# Substitutions in a minibinder against a Bacteroidota sigma factor

The starting design was a 63-residue helical minibinder that had no reliably predicted position on its target, an RNA polymerase sigma factor from Bacteroidota. All structures and binding effects described here were computed, and none was measured.

Target sequence: MEQEDEIYYITRILDGETEYFSVLLDRYSRPLYSLIVQIVGCPEDAEELLQDVFLKAFRNLSGYKQECRFSTWLYRIAYNTSISATRKRKQEFLYIEESAINNVPDEKIDEMIALGGDEEQIECLRKAIDQLEGEEKALITLFYYEEKSLEEISEILKITVGNVKVRLYRTRKKIYVLMNGKINR

Starting binder: MSLREETIEEAKEFIENNDLTFIERMKLKVLIRVDSMSDEDFAFMIRHVIPVIDDIIEERLNQ

Modelled complex:
């Protein structure tokens, strides 16, 4: 379905019918931008990185071996490009102890992230997400806002499905702790 | 000025002087990044992007 259409367009581009590249730009610019801007935070930087992603995809299109869906391959480029652009992953200003997150209810967190709440809760959520590391921001964006499967996320990030589940669990708990304002600086 | 330089400058001016959609802007900005491209890659981008510019101009003139 989706993969069949894209294989057709990719084949045409590789055969020299390059006008089909515009279709890929139309389809992927907005969702890729959403991932990139969540990771890097600056809209202008995210637009430049998105341009880099498409240039990389074009230059390496012949190397796409169909071992995953084209969308997965393209998201992997966007993820890696964005993570590389973040300069100091170590600006960890928050340490959240394991015990603080153990009793946080999962259901409440899922609803809050996916659907939001009142304006105050939405702003608290945004601020909490802003404090996450780039990998954690990517997980939240891919799972909740782009609605990727755990399997696809595992392929984009090149980690196991079990690892995706564990990282999502910890990220949700971290968000909850950050939203309640009980952060030891 | 070479054809490559003229095409890039035209795209930059068009972006600055028009209220483009996100997609239109992205397509034109990818063209601008061609300074890091081989001549073969640039020829590809020209064939792909010039029609987009023409379509946008035609739409704007018909409004």
């Amino acid at each position: 379905m989706e993969q069949e259409d894209e294989i057709y367009y990719i084949t045409r581009i590789l055969d020299g019918e390059t006008e089909y590249f515009s279709v890929l730009l139309d389809r992927y610019s907005r969702p890729l931008y959403s991932l990139i801007v969540q990771i890097v935070g600056c809209p202008e930087d995210a637009e430049e990185l998105l341009q880099d992603v498409f240039l990389k995809a074009f230059r390496n299109l012949s190397g796409y071996k169909q071992e995953c869906r084209f969308s997965t391959w393209l998201y992997r480029i966007a993820y890696n490009t964005s993570i590389s652009a973040t300069r100091k992953r170590k600006q960890e200003f928050l340490y959240i102890e394991e015990s603080a997150i153990n009793n946080v209810p999962d259901e409440k967190i899922d609803e809050m992230i996916a659907l939001g709440g009142d304006e105050e809760q939405i702003e608290c959520l945004r601020k909490a997400i802003d404090q996450l590391e780039g990998e954690e921001k990517a997980l939240i964006t891919l799972f909740y806002y782009e609605e990727k499967s755990l399997e696809e996320i595992s392929e984009i990030l090149k980690i196991t499905v079990g690892n995706v589940k564990v990282r999502l669990y910890r990220t949700r708990k971290k968000i909850y702790v950050l939203m309640n304002g009980k952060i030891n600086r | 000025m070479s054809l490559r330089e003229e095409t890039i400058e035209e795209a930059k001016e068009f972006i600055e002087n028009n209220d483009l959609t996100f997609i239109e802007r992205m397509k034109l900005k990818v063209l601008i990044r061609v300074d890091s491209m081989s001549d073969e890659d640039f020829a590809f981008m020209i064939r792909h992007v010039i029609p987009v510019i023409d379509d946008i101009i035609e739409e704007r003139l018909n409004q």

Each step applied substitutions to the template, meaning the best design up to that point. Substitutions always refer to the binder.

## Step 1

The pair p.Asp41Glu/p.Phe44Tyr left predicted affinity about the same. Both were mild changes in helix 3, one lengthening an acid and the other adding a hydroxyl to an aromatic ring. The binder still had no dependable placement, and the starting design remained the template.

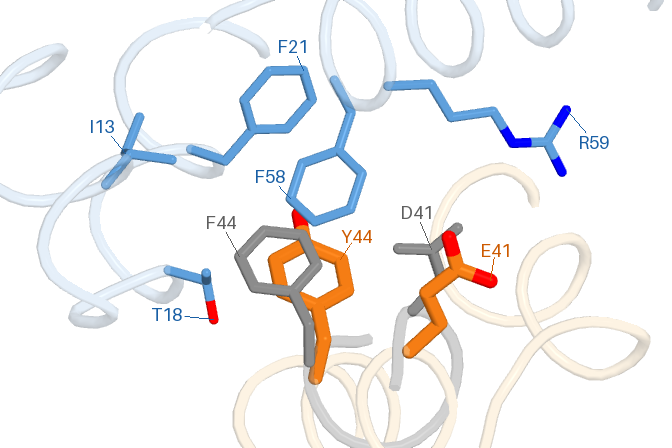
Binder p.Phe44Tyr/p.Asp41Glu with target Thr18, Phe21, Phe58 and Arg59, showing old side chains in gray, new ones in orange and target residues in blue. Dashes in these pictures mark polar contacts in a single prediction; the text follows the consensus of the predictions, so the two can differ.

## Step 2

Together, p.Lys27Leu/p.Val30Ile/p.Ser36Asn/p.Asp41Glu were disfavored by the calculation. Helix 2 became more hydrophobic, the following loop gained an amide, and an acid in helix 3 grew longer. Neither version docked convincingly, so no contacts could explain the decline.

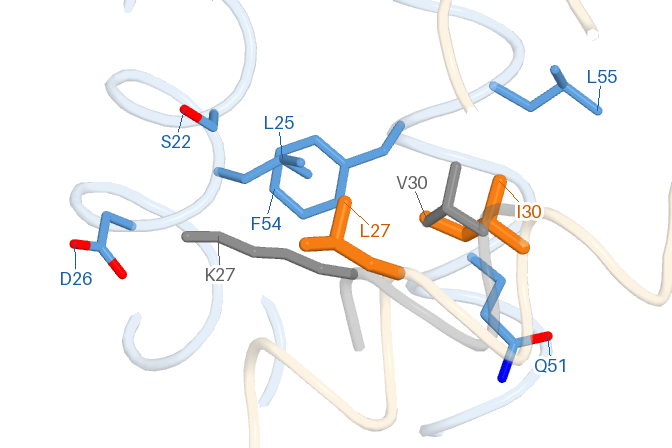
Binder p.Val30Ile/p.Lys27Leu with target Ser22, Leu25, Phe54 and Leu55.

## Step 3

With p.Ser36Asp/p.Phe44Glu/p.Arg47Lys/p.His48Arg, the design was roughly level with the template by the score. Acids entered the loop and helix 3, alongside exchanges at binder positions 47 and 48. The binding mode stayed unresolved, and nothing was kept.

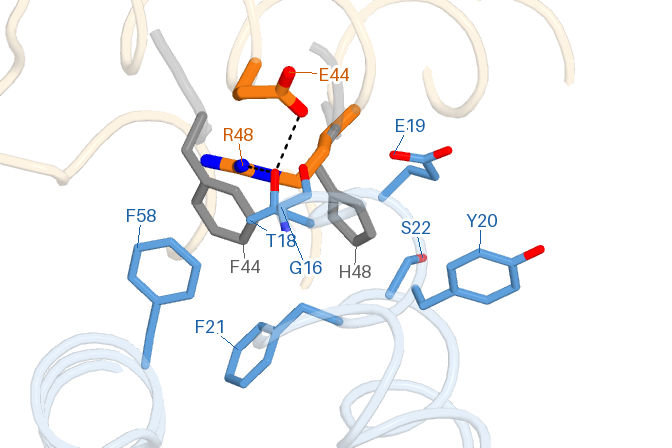
Binder p.His48Arg/p.Phe44Glu with target Gly16, Thr18, Glu19 and Phe58.

## Step 4

The substitutions p.Phe22Tyr/p.Phe44Lys were predicted to impair binding. They replaced phenylalanines in helices 2 and 3 with more polar residues. Without a trustworthy pose before or after, the cause remained unclear.

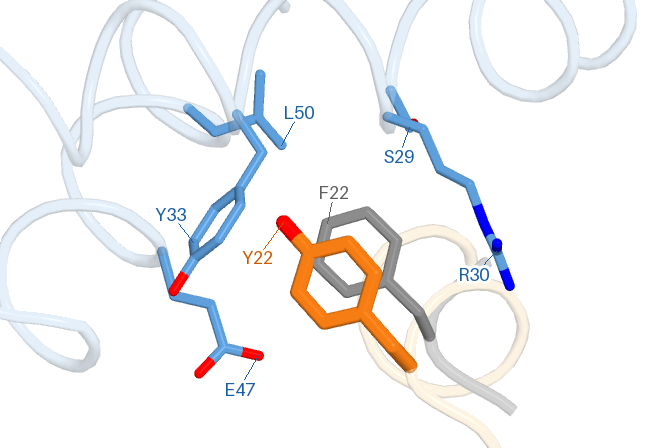
Binder p.Phe22Tyr with target Ser29, Arg30, Tyr33, Glu47 and Leu50.

## Step 5

After p.His48Arg/p.Glu58Val, predicted affinity increased greatly, and this variant became the template. A defined pose emerged with binder helix 2 lying along the target. Binder Phe22 rested against target Ser29, Arg30, Tyr33, Glu47 and Leu50, while binder Lys27, Arg33 and Asp35 formed salt bridges with target Asp26, Asp52 and Arg59, respectively.

The new helix 3 residues explained little of this directly: Arg48 only grazed target Glu19, and Val58 made no lasting contact. A less negative binder may have suited this acidic part of the target. However, Arg48 had brought no gain in different company in step 3, so neither substitution could take sole credit.

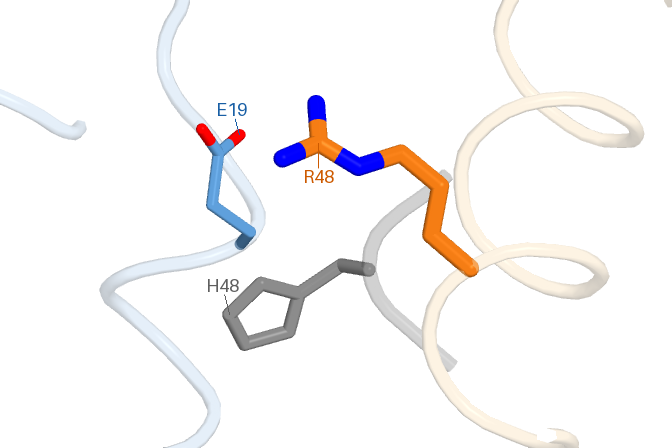
Binder p.His48Arg with target Glu19.

## Step 6

The set p.Phe22Leu/p.Ile23Met/p.Val34Ile/p.Arg48Tyr was far inferior by the score. In helix 2, the smaller Leu22 retained only target Tyr33 and Glu47, although Met23 picked up target Ser29. Loop residue Ile34 added target Phe21, and binder Tyr48 hydrogen-bonded to target Glu19.

Despite some further new packing, binder Lys27 lost its hydrogen bond to target Ser22, binder Val30 left target Leu55, and binder Asp35 lost its salt bridge. These losses may have outweighed the additions.

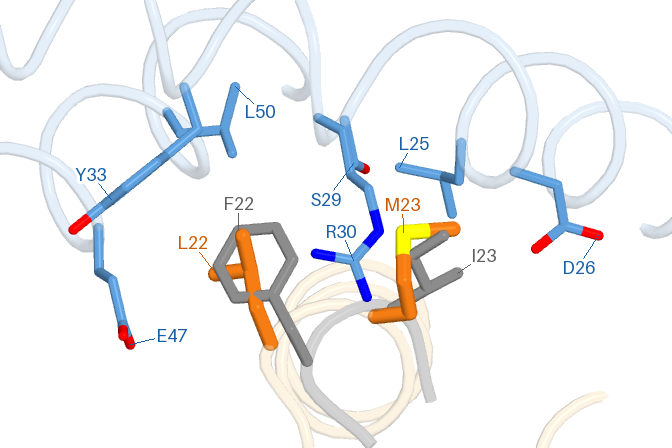
Binder p.Phe22Leu/p.Ile23Met with target Asp26, Ser29, Arg30, Tyr33 and Glu47.

## Step 7

With p.Lys27Gln/p.Arg33Gln, predicted affinity decreased sharply. Both helix 2 glutamines still made hydrogen bonds, Gln27 to the backbone of target Ser22 and Gln33 to target Gln51. Being neutral, though, they could not preserve the salt bridges to target Asp26 and Asp52. Binder Leu31 also left target Leu25. A new bridge from binder Arg48 to target Glu19 apparently did not compensate, and the share of each substitution was unknown.

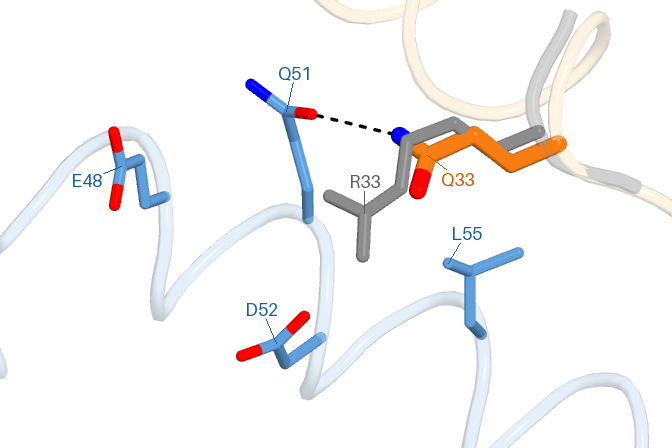
Binder p.Arg33Gln with target Glu48, Gln51, Asp52 and Leu55.

## Step 8

The pair p.Phe22Tyr/p.Asp35Glu was strongly disfavored by the calculation, and the binder could no longer be placed reliably. In the template, Phe22 had nestled among target residues including Tyr33 and Leu50, and loop residue Asp35 had paired with target Arg59. The added hydroxyl may have fitted poorly, or the longer acid may have spoiled the geometry of the bridge.

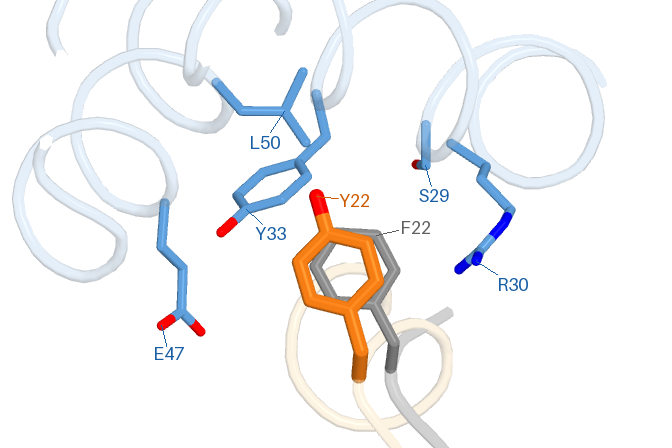
Binder p.Phe22Tyr with target Ser29, Arg30, Tyr33, Glu47 and Leu50.

## Step 9

Combining p.Met26Arg/p.Lys27Glu/p.Lys29Met/p.Met37Gln was predicted to impair binding severely. No clear pose remained. Binder Met26 had lain against target Glu47, Leu50 and Gln51, while binder Lys29 and Met37 had touched target Gln51 and Thr18, respectively. Plausibly, Arg26 brought charge into a packing site, and Glu27 repelled target Asp26, the former partner of the lysine.

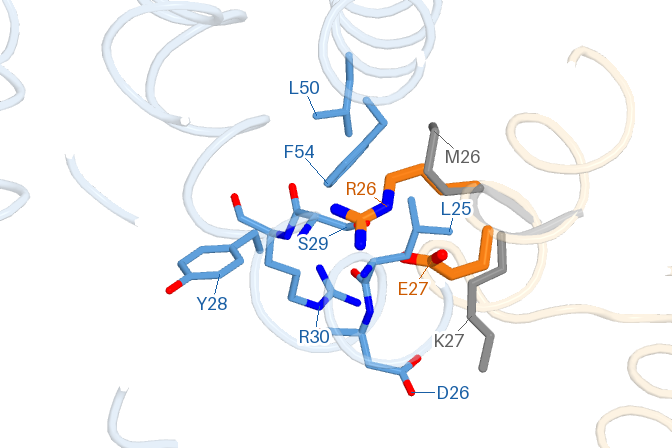
Binder p.Met26Arg/p.Lys27Glu with target Leu25, Asp26, Leu50 and Phe54.

## Step 10

The variant p.Glu6Lys/p.Arg48His/p.Pro51Lys/p.Val58Glu was markedly inferior by the score. It reversed both step 5 substitutions and added lysines to helices 1 and 3. Binder His48 touched target Glu19 and hydrogen-bonded to target Ser22, while the other altered positions made no persistent contact before or after. Binder Arg33 gained packing against target Gln51, but binder Ile23 and Leu31 lost target Arg30 and Leu25, respectively. These modest changes did not readily explain so large a drop.

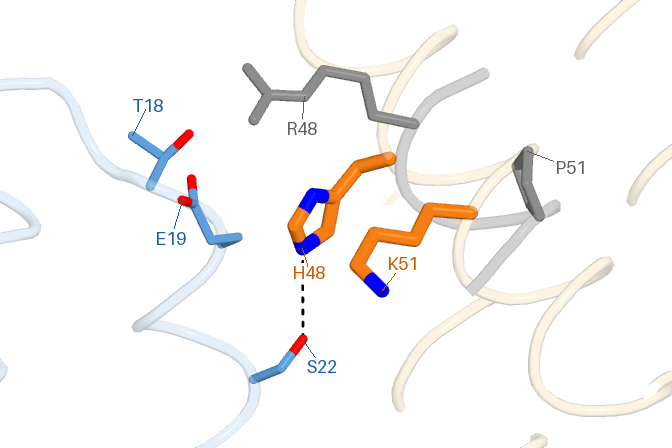
Binder p.Arg48His/p.Pro51Lys with target Thr18, Glu19 and Ser22.

## Step 11

Following p.Asp35Trp/p.Arg48Lys, predicted affinity decreased steeply. Tryptophan removed the loop's salt bridge to target Arg59, and neither new residue engaged the target consistently. The binder shifted, separating its Ile23, Val30 and Leu31 from target Arg30, Leu55 and Leu25, respectively. The bridge may have helped hold helix 2 in register, although the change at position 48 could also have contributed.

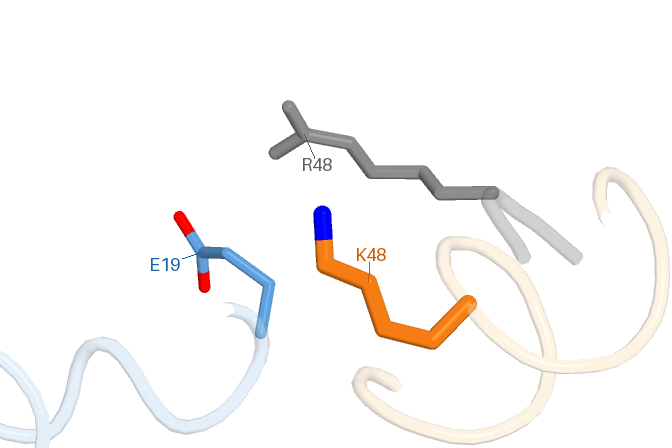
Binder p.Arg48Lys with target Glu19.

## Step 12

The combination p.Phe22Tyr/p.Lys27Tyr/p.Arg33Ser/p.Met37Leu was heavily disfavored by the calculation. The binder moved to another surface, where its Tyr22 hydrogen-bonded to target Thr141, and its Tyr27 to target Gln121 and the Gly117 backbone. Binder Ser33 brushed target Tyr144, and binder Leu37 met target Ala114. Removing the partners of target Asp26 and Asp52 may have undermined the earlier site without supplying a comparable alternative.

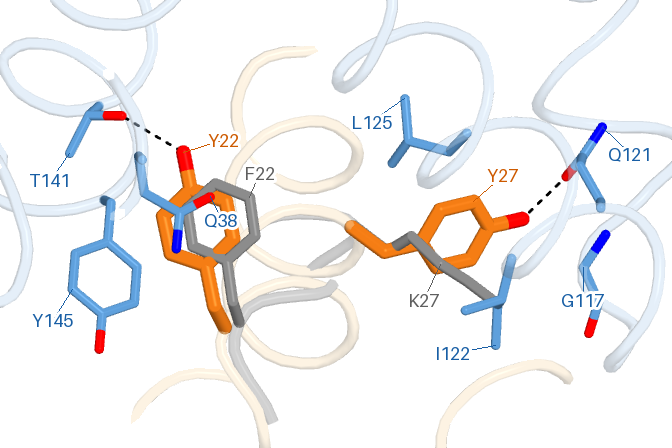
Binder p.Lys27Tyr/p.Phe22Tyr with target Gly117, Gln121, Thr141 and Tyr145.

## Step 13

Introducing p.Lys27Ile/p.Lys29Asp/p.Val30Tyr/p.Arg33Asn was predicted to impair binding greatly, and the docking became uncertain. Binder Val30 had fitted among target Leu25, Gln51, Phe54 and Leu55, a largely hydrophobic patch where tyrosine was probably too bulky. Helix 2 also lost the basic groups that had paired with target Asp26 and Asp52, while gaining an acid.

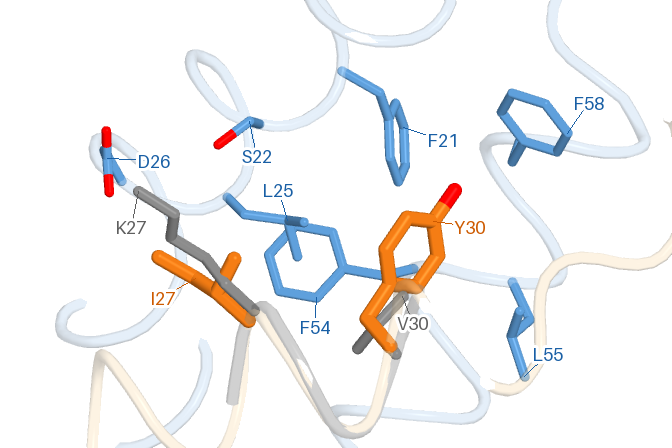
Binder p.Val30Tyr/p.Lys27Ile with target Leu25, Asp26, Phe54 and Leu55.

## Step 14

With p.Phe22Tyr/p.Met26Gln/p.Arg33Lys/p.Asp35Glu, the design was far inferior by the score and lacked a credible pose. It repeated the step 8 pair, which had already been enough for such a result. The polar Gln26 may have suited target Leu50 less than methionine did, and Lys33 lacked the guanidinium group that let arginine engage target Gln51 and Asp52 together, but neither effect could be separated out.

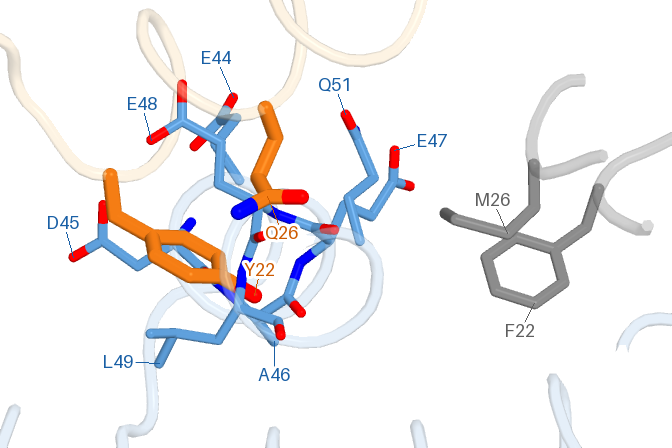
Binder p.Phe22Tyr/p.Met26Gln with target Glu44, Glu47, Glu48 and Gln51.

## Step 15

For p.Phe22Tyr/p.Arg25Lys/p.Lys27Leu/p.Arg48His, predicted affinity decreased by a wide margin. The set disturbed the aromatic packing residue at position 22, the salt-bridge partners of target Glu47 and Asp26, and the arginine near target Glu19. With no reliable placement to inspect, the cause stayed open, although Tyr22 was shared with several earlier losses.

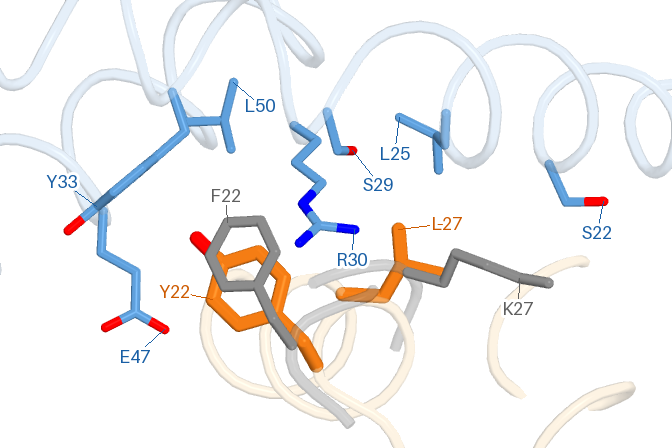
Binder p.Phe22Tyr/p.Lys27Leu with target Ser22, Leu25, Tyr33 and Glu47.

## Step 16

The helix 2 pair p.Lys29Ala/p.Val30Ile was strongly disfavored by the calculation. Binder Ala29 still touched target Gln51, as the lysine had. Binder Ile30 kept target Gln51 and Phe54 but lost Leu25 and Leu55, and binder Leu31 also parted from target Leu25. This suggested a snug site where even an extra methylene could interfere with neighboring packing, though isoleucine was not tested alone.

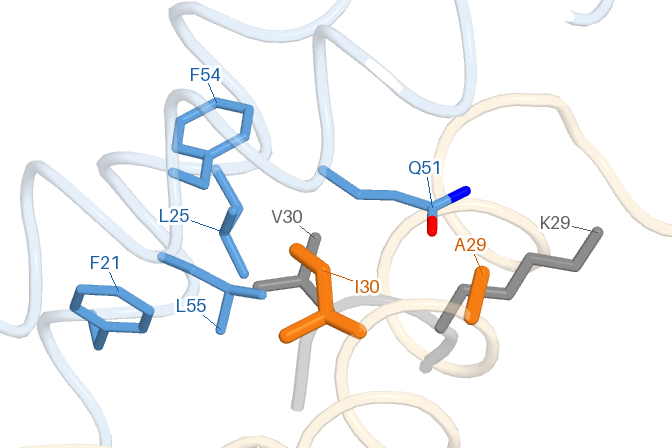
Binder p.Val30Ile/p.Lys29Ala with target Leu25, Gln51, Phe54 and Leu55.

## Step 17

The set p.Arg25Lys/p.Lys27Leu/p.Lys29Ala/p.Ser36Asp was predicted to improve binding and became the template. Binder Leu27 exchanged polar bonds to target Ser22 and Asp26 for hydrophobic contact with target Phe21, while keeping Leu25. Loop residue Asp36 lay against target Arg59, a complementary charge, whereas the serine had only skimmed target Phe58. Binder Lys25 gave up the bridge to target Glu47, and binder Ala29 scarcely reached target Gln51.

The pose shifted, bringing binder Ile23 and Met26 onto target Leu25 and drawing binder Phe22 away from target Ser29, Arg30 and Tyr33. Better packing around target Leu25 may have repaid the lost bridges. Each substitution had appeared earlier in a neutral or losing set, so their value seemed to depend on context.

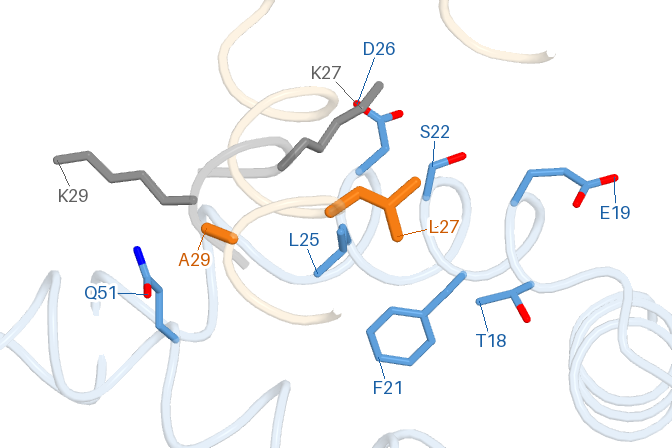
Binder p.Lys27Leu/p.Lys29Ala with target Phe21, Ser22, Leu25, Asp26 and Gln51.

## The resulting design and what the target favored

The step 17 design was the best overall, far superior to the start by the score and with a confidently predicted interface. It carried p.His48Arg/p.Glu58Val from step 5 together with p.Arg25Lys/p.Lys27Leu/p.Lys29Ala/p.Ser36Asp.

Final binder: MSLREETIEEAKEFIENNDLTFIEKMLLAVLIRVDDMSDEDFAFMIRRVIPVIDDIIVERLNQ

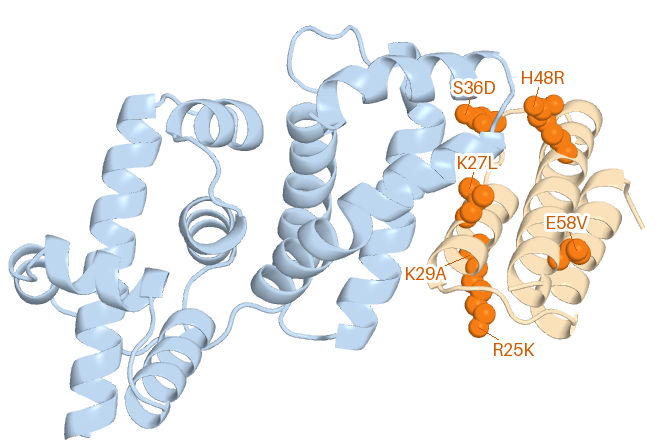
The whole final complex, with the target in pale blue, the binder in pale orange and side chains differing from the start as orange spheres.

The predictions favored an aliphatic face on binder helix 2, made of Ile23, Met26, Leu27, Val30 and Leu31, covering target Phe21, Leu25, Leu50, Phe54, Leu55 and Phe58. Binder Val34 in the loop and Met45 and Val49 in helix 3 extended that face over target Phe58 and Thr18.

Around this core, they favored complementary charges. Binder Arg33 paired with target Asp52 and hydrogen-bonded to target Gln51, while binder Asp35 bridged to target Arg59 with binder Asp36 alongside. Binder Arg48 ended up bridging to target Glu17 and Glu19 and hydrogen-bonding to the target Gly16 backbone.

They disfavored binders with tyrosine at 22, polar residues at 26, isoleucine or tyrosine in place of the compact Val30, or replacements for Arg33, Asp35 or Arg48. Those lessons were inferences from grouped substitutions. Overall, the calculations preferred a closely fitting hydrophobic center with arginines at 33 and 48 and a short acid at 35, and they tolerated losing the salt bridges at 25 and 27 when packing around target Leu25 increased.